# Shaping an Antibody Fv Against a DUF2190 Domain-Containing Protein

The starting design is an antibody Fv that sits against strands and loops of its target, a DUF2190 domain-containing protein.

Target: MLTNKRILVANYVAATAIASHQLVAYGDADDQIKTGTGTAGEKLLGASTDATAAIGERADVVLLGPTPVMYGGVVTRGDRIKADAQGRAVAAAEGDVSVGEALISGAVGDIGSVFIGR

Starting design: VH: QVQLQQSGPRLVRPSQTLSLTCAISGDSVTKLYAAWSWIRQSPSRGLEWLGRTFYFYQWTDDYAVSVKSRITVNPDTSRNQFTLQLNSVTPEDTALYYCARTGGSEERPHTYFAYWGQGTLVTVSS VL: QSALTQPASVSGSPGQSITISCTGTSSDGGGLLFVSWYQQHPDKAPKVLLYEVSKRPSGVSSRFSGSKSGNTASLTISGLQAEDQADYHCSSILKNNEQVFGGGTKLTVL

Here is the predicted structure of the unmutated complex.
Amino acid sequence: MLTNKRILVANYVAATAIASHQLVAYGDADDQIKTGTGTAGEKLLGASTDATAAIGERADVVLLGPTPVMYGGVVTRGDRIKADAQGRAVAAAEGDVSVGEALISGAVGDIGSVFIGR
Amino acid sequence: QVQLQQSGPRLVRPSQTLSLTCAISGDSVTKLYAAWSWIRQSPSRGLEWLGRTFYFYQWTDDYAVSVKSRITVNPDTSRNQFTLQLNSVTPEDTALYYCARTGGSEERPHTYFAYWGQGTLVTVSS
Amino acid sequence: QSALTQPASVSGSPGQSITISCTGTSSDGGGLLFVSWYQQHPDKAPKVLLYEVSKRPSGVSSRFSGSKSGNTASLTISGLQAEDQADYHCSSILKNNEQVFGGGTKLTVL
Repeated sequence: MLTNKRILVANYVAATAIASHQLVAYGDADDQIKTGTGTAGEKLLGASTDATAAIGERADVVLLGPTPVMYGGVVTRGDRIKADAQGRAVAAAEGDVSVGEALISGAVGDIGSVFIGR
Repeated sequence: QVQLQQSGPRLVRPSQTLSLTCAISGDSVTKLYAAWSWIRQSPSRGLEWLGRTFYFYQWTDDYAVSVKSRITVNPDTSRNQFTLQLNSVTPEDTALYYCARTGGSEERPHTYFAYWGQGTLVTVSS
Repeated sequence: QSALTQPASVSGSPGQSITISCTGTSSDGGGLLFVSWYQQHPDKAPKVLLYEVSKRPSGVSSRFSGSKSGNTASLTISGLQAEDQADYHCSSILKNNEQVFGGGTKLTVL
């Protein structure tokens, strides 16, 4: 059973539609986010919660702490985490900028757990 | 209990499209933590996973490299089913086709096929 | 050729234990993290025996156990019974998100 003991959550304006348990990046303006995409050099902010947000709505984002995240591939407990093209958690390679660390192992389509924290 | 019931033609001509349907009962095709796959079996290749679809905010598809240019797996939420479409078939596509759903565990991080359809033997010949 | 290698056949006598191996290849990154095992009787769909190397779904006999060492996963069947005569398949997921199956092992109970 996964538990969330302590998390820091803040609220942002969605520049793209935001899915549940999705990695998000800084948008083009202050106070704005977009879906993470895994583009080289992407600055990931954190992960969305179980709520979704349409464009222009405000979304809650976990900035620090353990939270559920959809996995986009094979992830091993302890892996550093980056986004794939759909904002899912995938293992970061050596030298990649990451958003946190996987707390459990999983594969594509699993809802895993990531400690968000740079 | 989750049950998967397959339907579709048993004979398809070369160069045509193979289409099979897998009807789902006891579960929803949009169920979180589930993926819907097609797997085939032949004497020469054994069990061969072809592809999957699953719902995460929007539909996500993964296909085996060997068939990626010819395959589509489509969900149908209104009929609670999913389909296989395999284009440009050849006799090498003759096989016993299964649909399958992942998981018997809640959100455990794993992929295994807990539920299987009954199988459909499809012959591709003139 | 399959990315997972199994022996073509194994045999044993009632009451004995047997082990079926499943070895990954280095060409695909060798991922055996999520190995699952399936039993298939003639003219039947496969049935899952184990997942995540060693976990057993509800309803599967404790006679079936699994382990992994290095790049080889193993299925062990203890207290072999006539009903265990079947084909056994291993499966795993590759880093490119493809699911793969081993070539299968025919178990004969003598």

Numbering is sequential along each chain. Target residues Ser105 to Ile111 form the center of the site, met by heavy-chain Tyr33, Phe54, Pro109 and His110 and light-chain Phe34, Ile93 and Asn97. All structures and binding outcomes here are computational estimates, and none has been measured.

Each candidate modifies the incumbent, the best design so far, and only improvements carry forward.

## 1. Heavy-chain Phe56 and Thr60

Problem: What follows from swapping Phe56 to Val and Thr60 to Tyr in CDR-H2?

Solution: Predicted affinity is lower. In the incumbent, Phe56 rests against target Met70 and Arg88, and Thr60 hydrogen-bonds to target Gln86. The candidate cannot be placed reliably, and neither swap can be blamed alone.

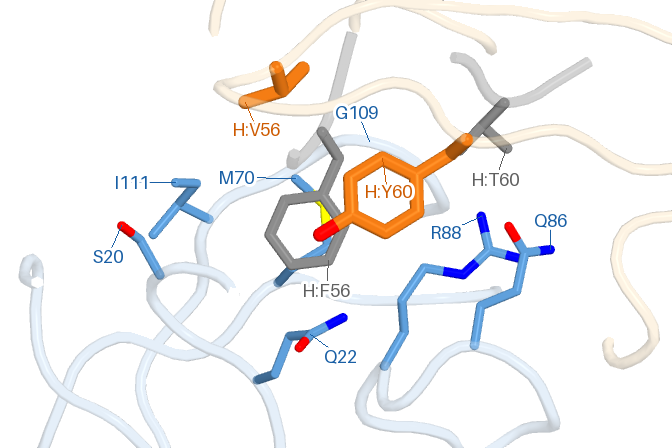
Heavy-chain Phe56 to Val and Thr60 to Tyr, old side chains gray and new orange, with target residues including Met70, Gln86 and Arg88 in blue. Dashes in these pictures mark polar contacts in a single prediction; some don't hold up in repeat predictions, and the text doesn't count them.

## 2. Heavy-chain Pro109

Problem: How does Pro109 to Ile in CDR-H3 fare?

Solution: It is expected to help, and the candidate becomes the incumbent. Proline leans on target Asp110; isoleucine lies against target Gly109 and hydrogen-bonds through its backbone to Asp110, plausibly using the amide hydrogen proline lacks. Heavy-chain Tyr57 and Glu107 also gain hydrogen bonds, to target Ser20 and Ile111 respectively.

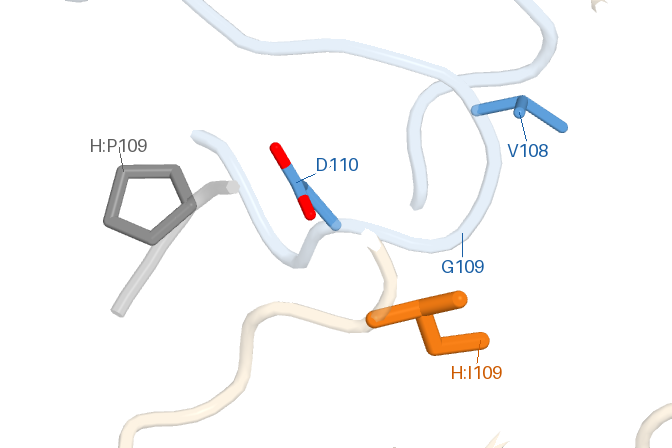
Heavy-chain Pro109 to Ile near target Gly109 and Asp110, with the old binder overlaid on the new pose.

## 3. Light-chain Asn97

Problem: What does Asn97 to Gly in CDR-L3 do?

Solution: Predicted affinity holds about level, so asparagine stays. It hydrogen-bonds to the backbone of target Gly72 and contacts target Val108, both of which glycine only grazes. Other contacts come and go, and a new salt bridge between heavy-chain Asp62 and target Arg88 may help offset the losses.

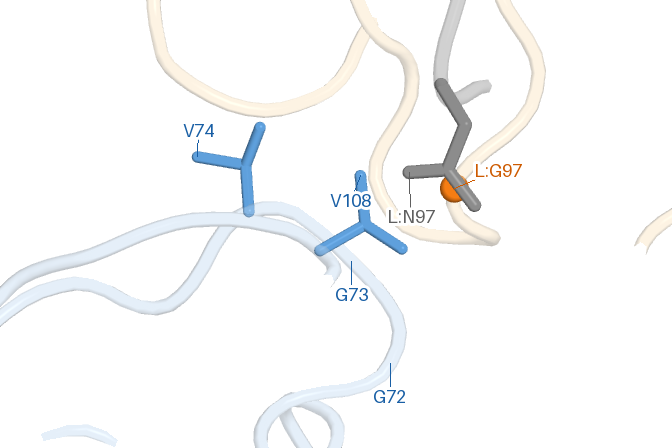
Light-chain Asn97 to Gly beside target Gly72, Gly73 and Val108.

## 4. Heavy-chain Glu107

Problem: How does Glu107 to Tyr in CDR-H3 compare?

Solution: Little change is expected, and the incumbent stands. Both residues touch target Ile111 and pair with it backbone to backbone, a bond that needs no particular side chain.

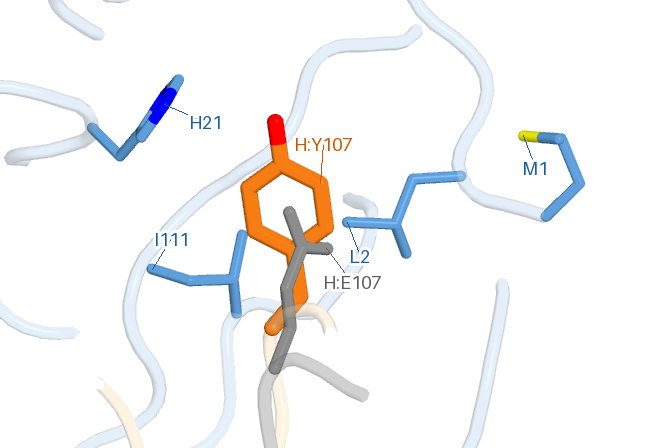
Heavy-chain Glu107 to Tyr near target Leu2 and Ile111.

## 5. Light-chain Asn97

Problem: What is the effect of Asn97 to Thr?

Solution: It is expected to hurt badly. No dependable binding mode emerges to replace asparagine's hold on target Gly72 and Val108. Threonine branches close to the backbone and may fit poorly here.

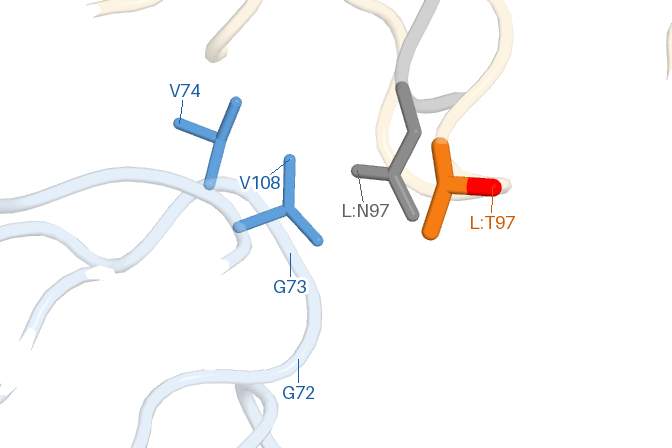
Light-chain Asn97 to Thr beside target Gly72 and Val108.

## 6. Light-chain Phe34

Problem: What happens with Phe34 to Pro in CDR-L1?

Solution: Predicted affinity is far lower. The incumbent's ring covers target Gly106 and Ala107, whereas the candidate's placement is uncertain. Proline probably sacrifices a flat surface suited to these small residues and may distort its own loop.

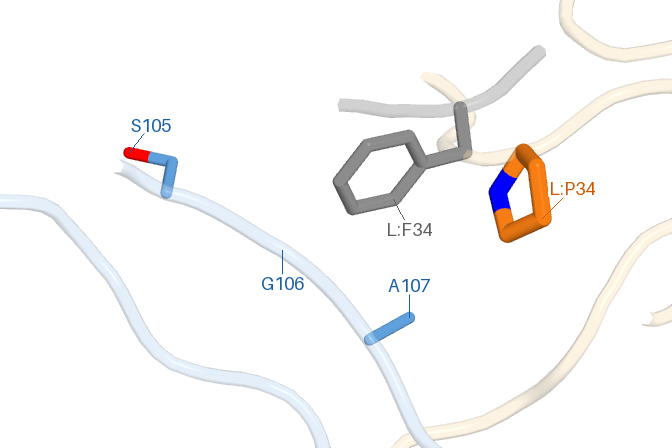
Light-chain Phe34 to Pro with target Ser105, Gly106 and Ala107.

## 7. Heavy-chain Thr111

Problem: What does Thr111 to His in CDR-H3 do?

Solution: Predicted affinity is far higher, making this the incumbent. Threonine has no steady target contact, while histidine reaches target Val108 and hydrogen-bonds to its backbone. That anchor apparently outweighs the contacts lost between heavy-chain Tyr57 and target Ser20, and between heavy-chain His110 and target Ala107.

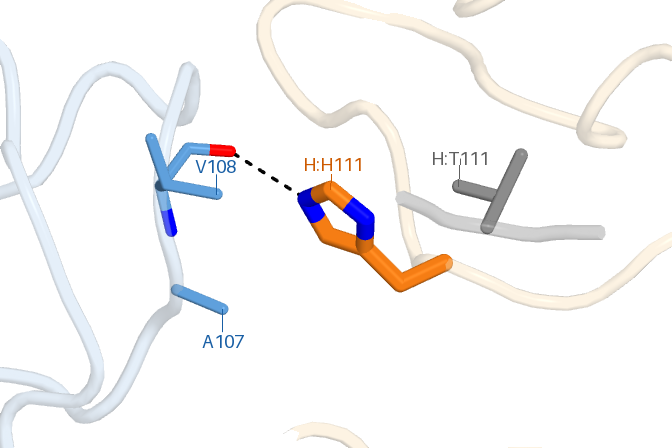
Heavy-chain Thr111 to His near target Ala107 and Val108.

## 8. Heavy-chain Tyr57 and Glu107

Problem: How do Tyr57 to Gln in CDR-H2 and Glu107 to Tyr fare together?

Solution: The pair is expected to help, and both swaps carry forward. Gln57 keeps the contact with target Ala19 and adds target Ser20, hydrogen-bonding to its backbone. Tyr107 retains the hold on target Ile111 and also reaches target Leu2. Tyr107 alone is neutral in an earlier incumbent, which hints at a role for Gln57, but no candidate isolates that swap.

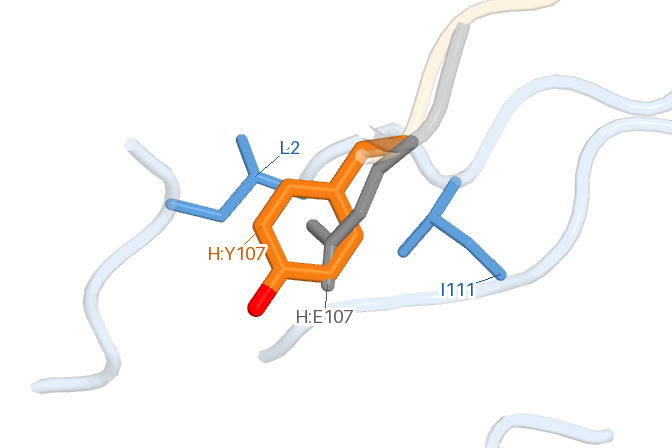
Heavy-chain Glu107 to Tyr with target Leu2 and Ile111.

## 9. Heavy-chain Gln58

Problem: What follows from Gln58 to Ile in CDR-H2?

Solution: Predicted affinity hardly moves, and glutamine remains. Neither side chain engages the target consistently, which probably explains the indifference.

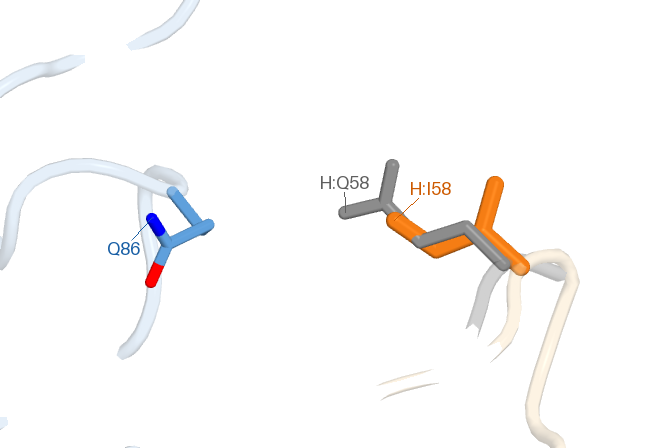
Heavy-chain Gln58 to Ile with target Gln86.

## 10. Light-chain Leu94 and Asn97

Problem: What happens when Leu94 to Val accompanies Asn97 to Tyr in CDR-L3?

Solution: Together they are expected to hurt greatly. Leu94 only brushes target Val74, while Asn97 engages target Gly72 and Val108; the candidate yields no trustworthy complex. Crowding by tyrosine is plausible, but the two effects cannot be separated.

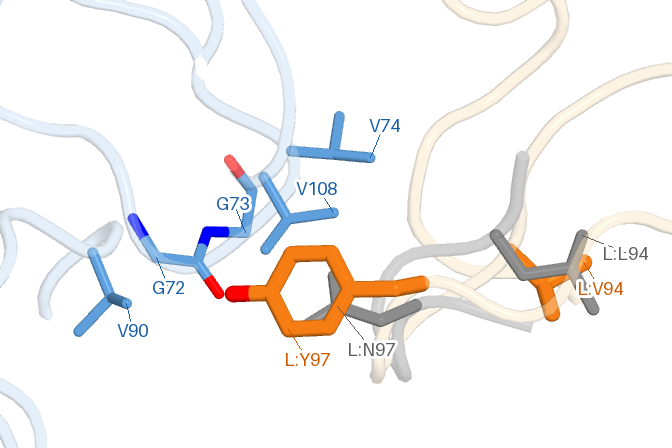
Light-chain Leu94 to Val and Asn97 to Tyr, overlaid on the earlier pose, near target Gly72, Val74 and Val108.

## 11. Heavy-chain Ile109

Problem: How does Ile109 to Ser compare?

Solution: Much lower affinity is predicted. Serine keeps the backbone bond to target Asp110 and adds a side-chain one, but gives up packing against target Gly109. Heavy-chain His111 trades its hydrogen bond to target Val108 for contacts with target Ala107 and Asp110, and light-chain Phe34 loses target Val74. The new polar contacts seem a poor substitute for nonpolar packing and the histidine anchor.

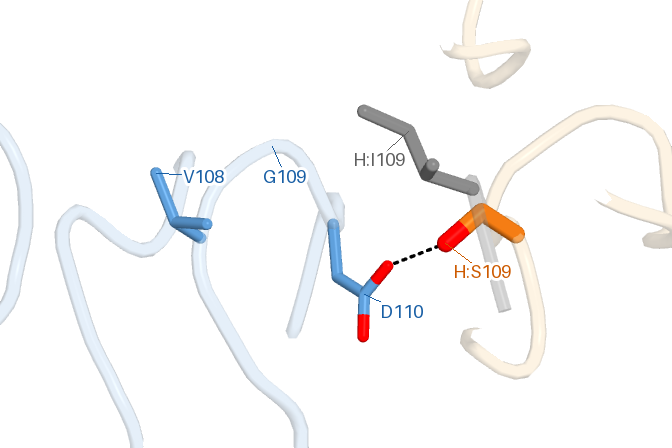
Heavy-chain Ile109 to Ser beside target Val108, Gly109 and Asp110.

## 12. Light-chain Asn97

Problem: What is the effect of Asn97 to Gln?

Solution: This swap is expected to hurt. Both amides bond to the backbone of target Gly72 and touch target Val108, so the contacts do not explain the drop. The longer side chain may be harder to accommodate.

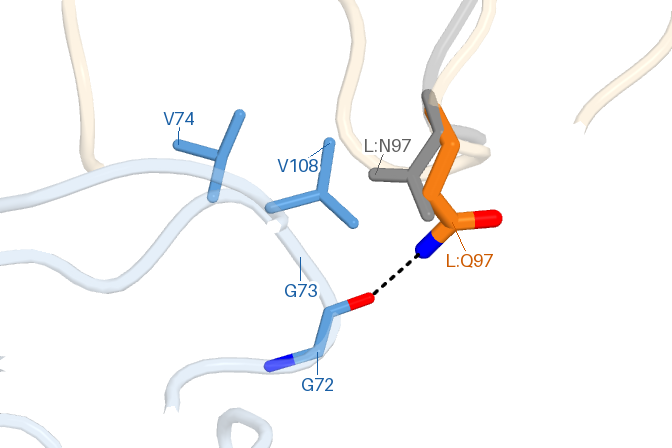
Light-chain Asn97 to Gln near target Gly72 and Val108.

## 13. Light-chain Asn97

Problem: How does Asn97 to Trp fare?

Solution: Predicted affinity is sharply lower. The candidate's position is too uncertain to assign contacts, but the double ring is probably too bulky for asparagine's place by target Gly72 and Val108.

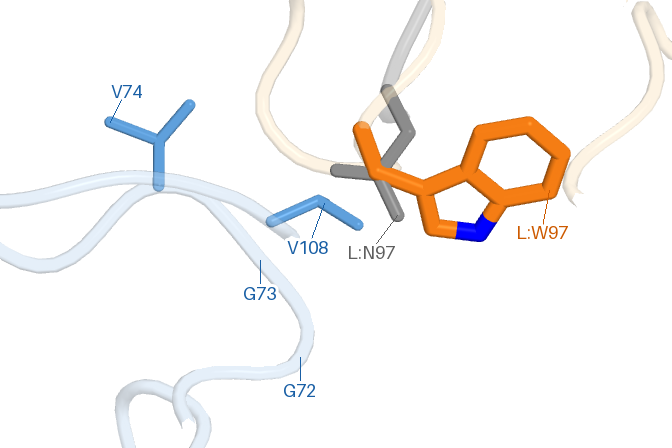
Light-chain Asn97 to Trp with target Gly72 and Val108.

## 14. Heavy-chain Tyr107

Problem: What does Tyr107 to His do?

Solution: It is expected to make little difference, so tyrosine stays. Histidine loses target Leu2 but preserves the packing and backbone bond with target Ile111, suggesting that the Leu2 contact adds little.

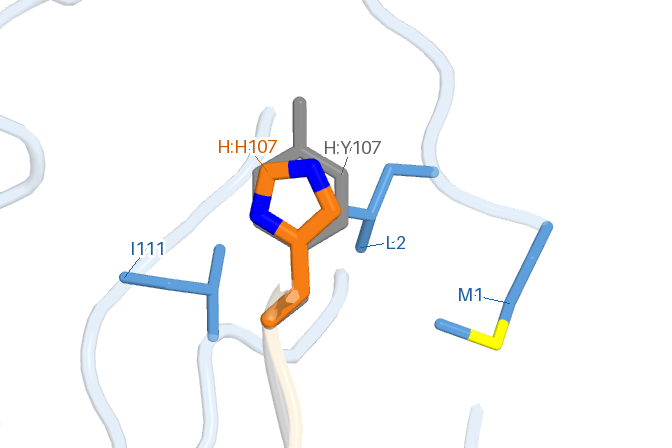
Heavy-chain Tyr107 to His near target Met1, Leu2 and Ile111.

## 15. Heavy-chain Val29

Problem: What happens with Val29 to Ile in CDR-H1?

Solution: Predicted affinity is essentially unchanged, and the incumbent remains. Neither residue has a lasting target contact, so the extra carbon likely contributes little.

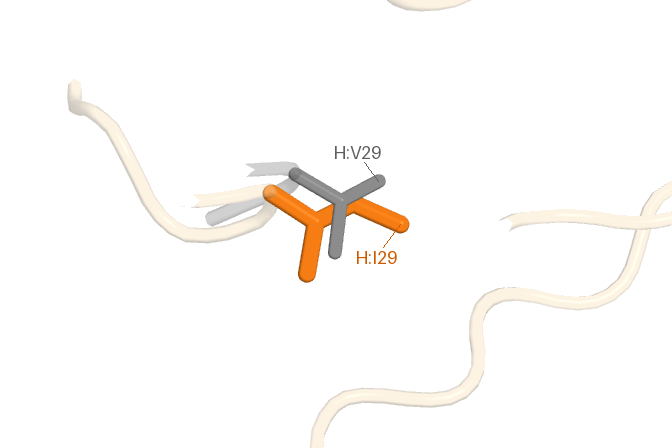
Heavy-chain Val29 to Ile, with no target residue close enough to draw.

## What this target wants

Candidate 8 is the best overall, with far higher predicted affinity than the start and a confidently modelled interface. It carries heavy-chain Tyr57 to Gln, Glu107 to Tyr, Pro109 to Ile and Thr111 to His.

Final design: VH: QVQLQQSGPRLVRPSQTLSLTCAISGDSVTKLYAAWSWIRQSPSRGLEWLGRTFYFQQWTDDYAVSVKSRITVNPDTSRNQFTLQLNSVTPEDTALYYCARTGGSEYRIHHYFAYWGQGTLVTVSS VL: QSALTQPASVSGSPGQSITISCTGTSSDGGGLLFVSWYQQHPDKAPKVLLYEVSKRPSGVSSRFSGSKSGNTASLTISGLQAEDQADYHCSSILKNNEQVFGGGTKLTVL

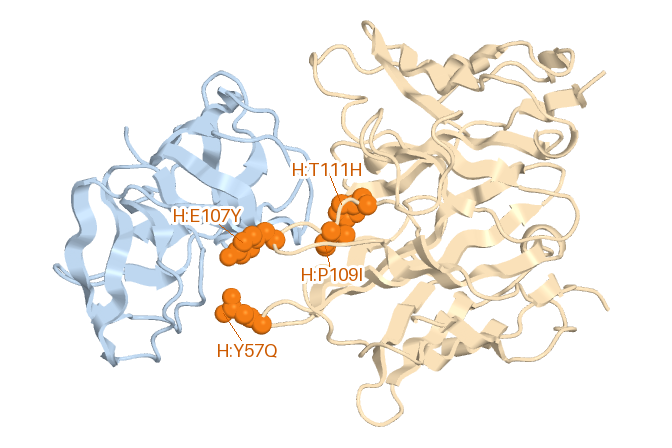
The final complex, target pale blue and binder pale orange, with side chains that differ from the start as orange spheres.

The predictions favor a CDR-H3 that follows target Val108 through Ile111. On the heavy chain, that means nonpolar Ile109 against target Gly109, His111 bonding to the backbone of target Val108, and backbone pairing at position 107, where Glu, Tyr and His all serve. Heavy-chain Arg108 adds a modelled salt bridge to target Asp110.

Around this center, heavy-chain Tyr33, Phe54 and Phe56 and light-chain Phe34 and Ile93 supply aromatic and nonpolar packing, though only Phe34 is varied alone. Heavy-chain Gln57 offers an amide to the backbone of target Ser20.

Light-chain position 97 does best small and unbranched near the backbone, as Asn or Gly. The predictions disfavor threonine or larger residues there, proline at light-chain 34, serine at heavy-chain 109, and heavy-chain Val56 combined with Tyr60.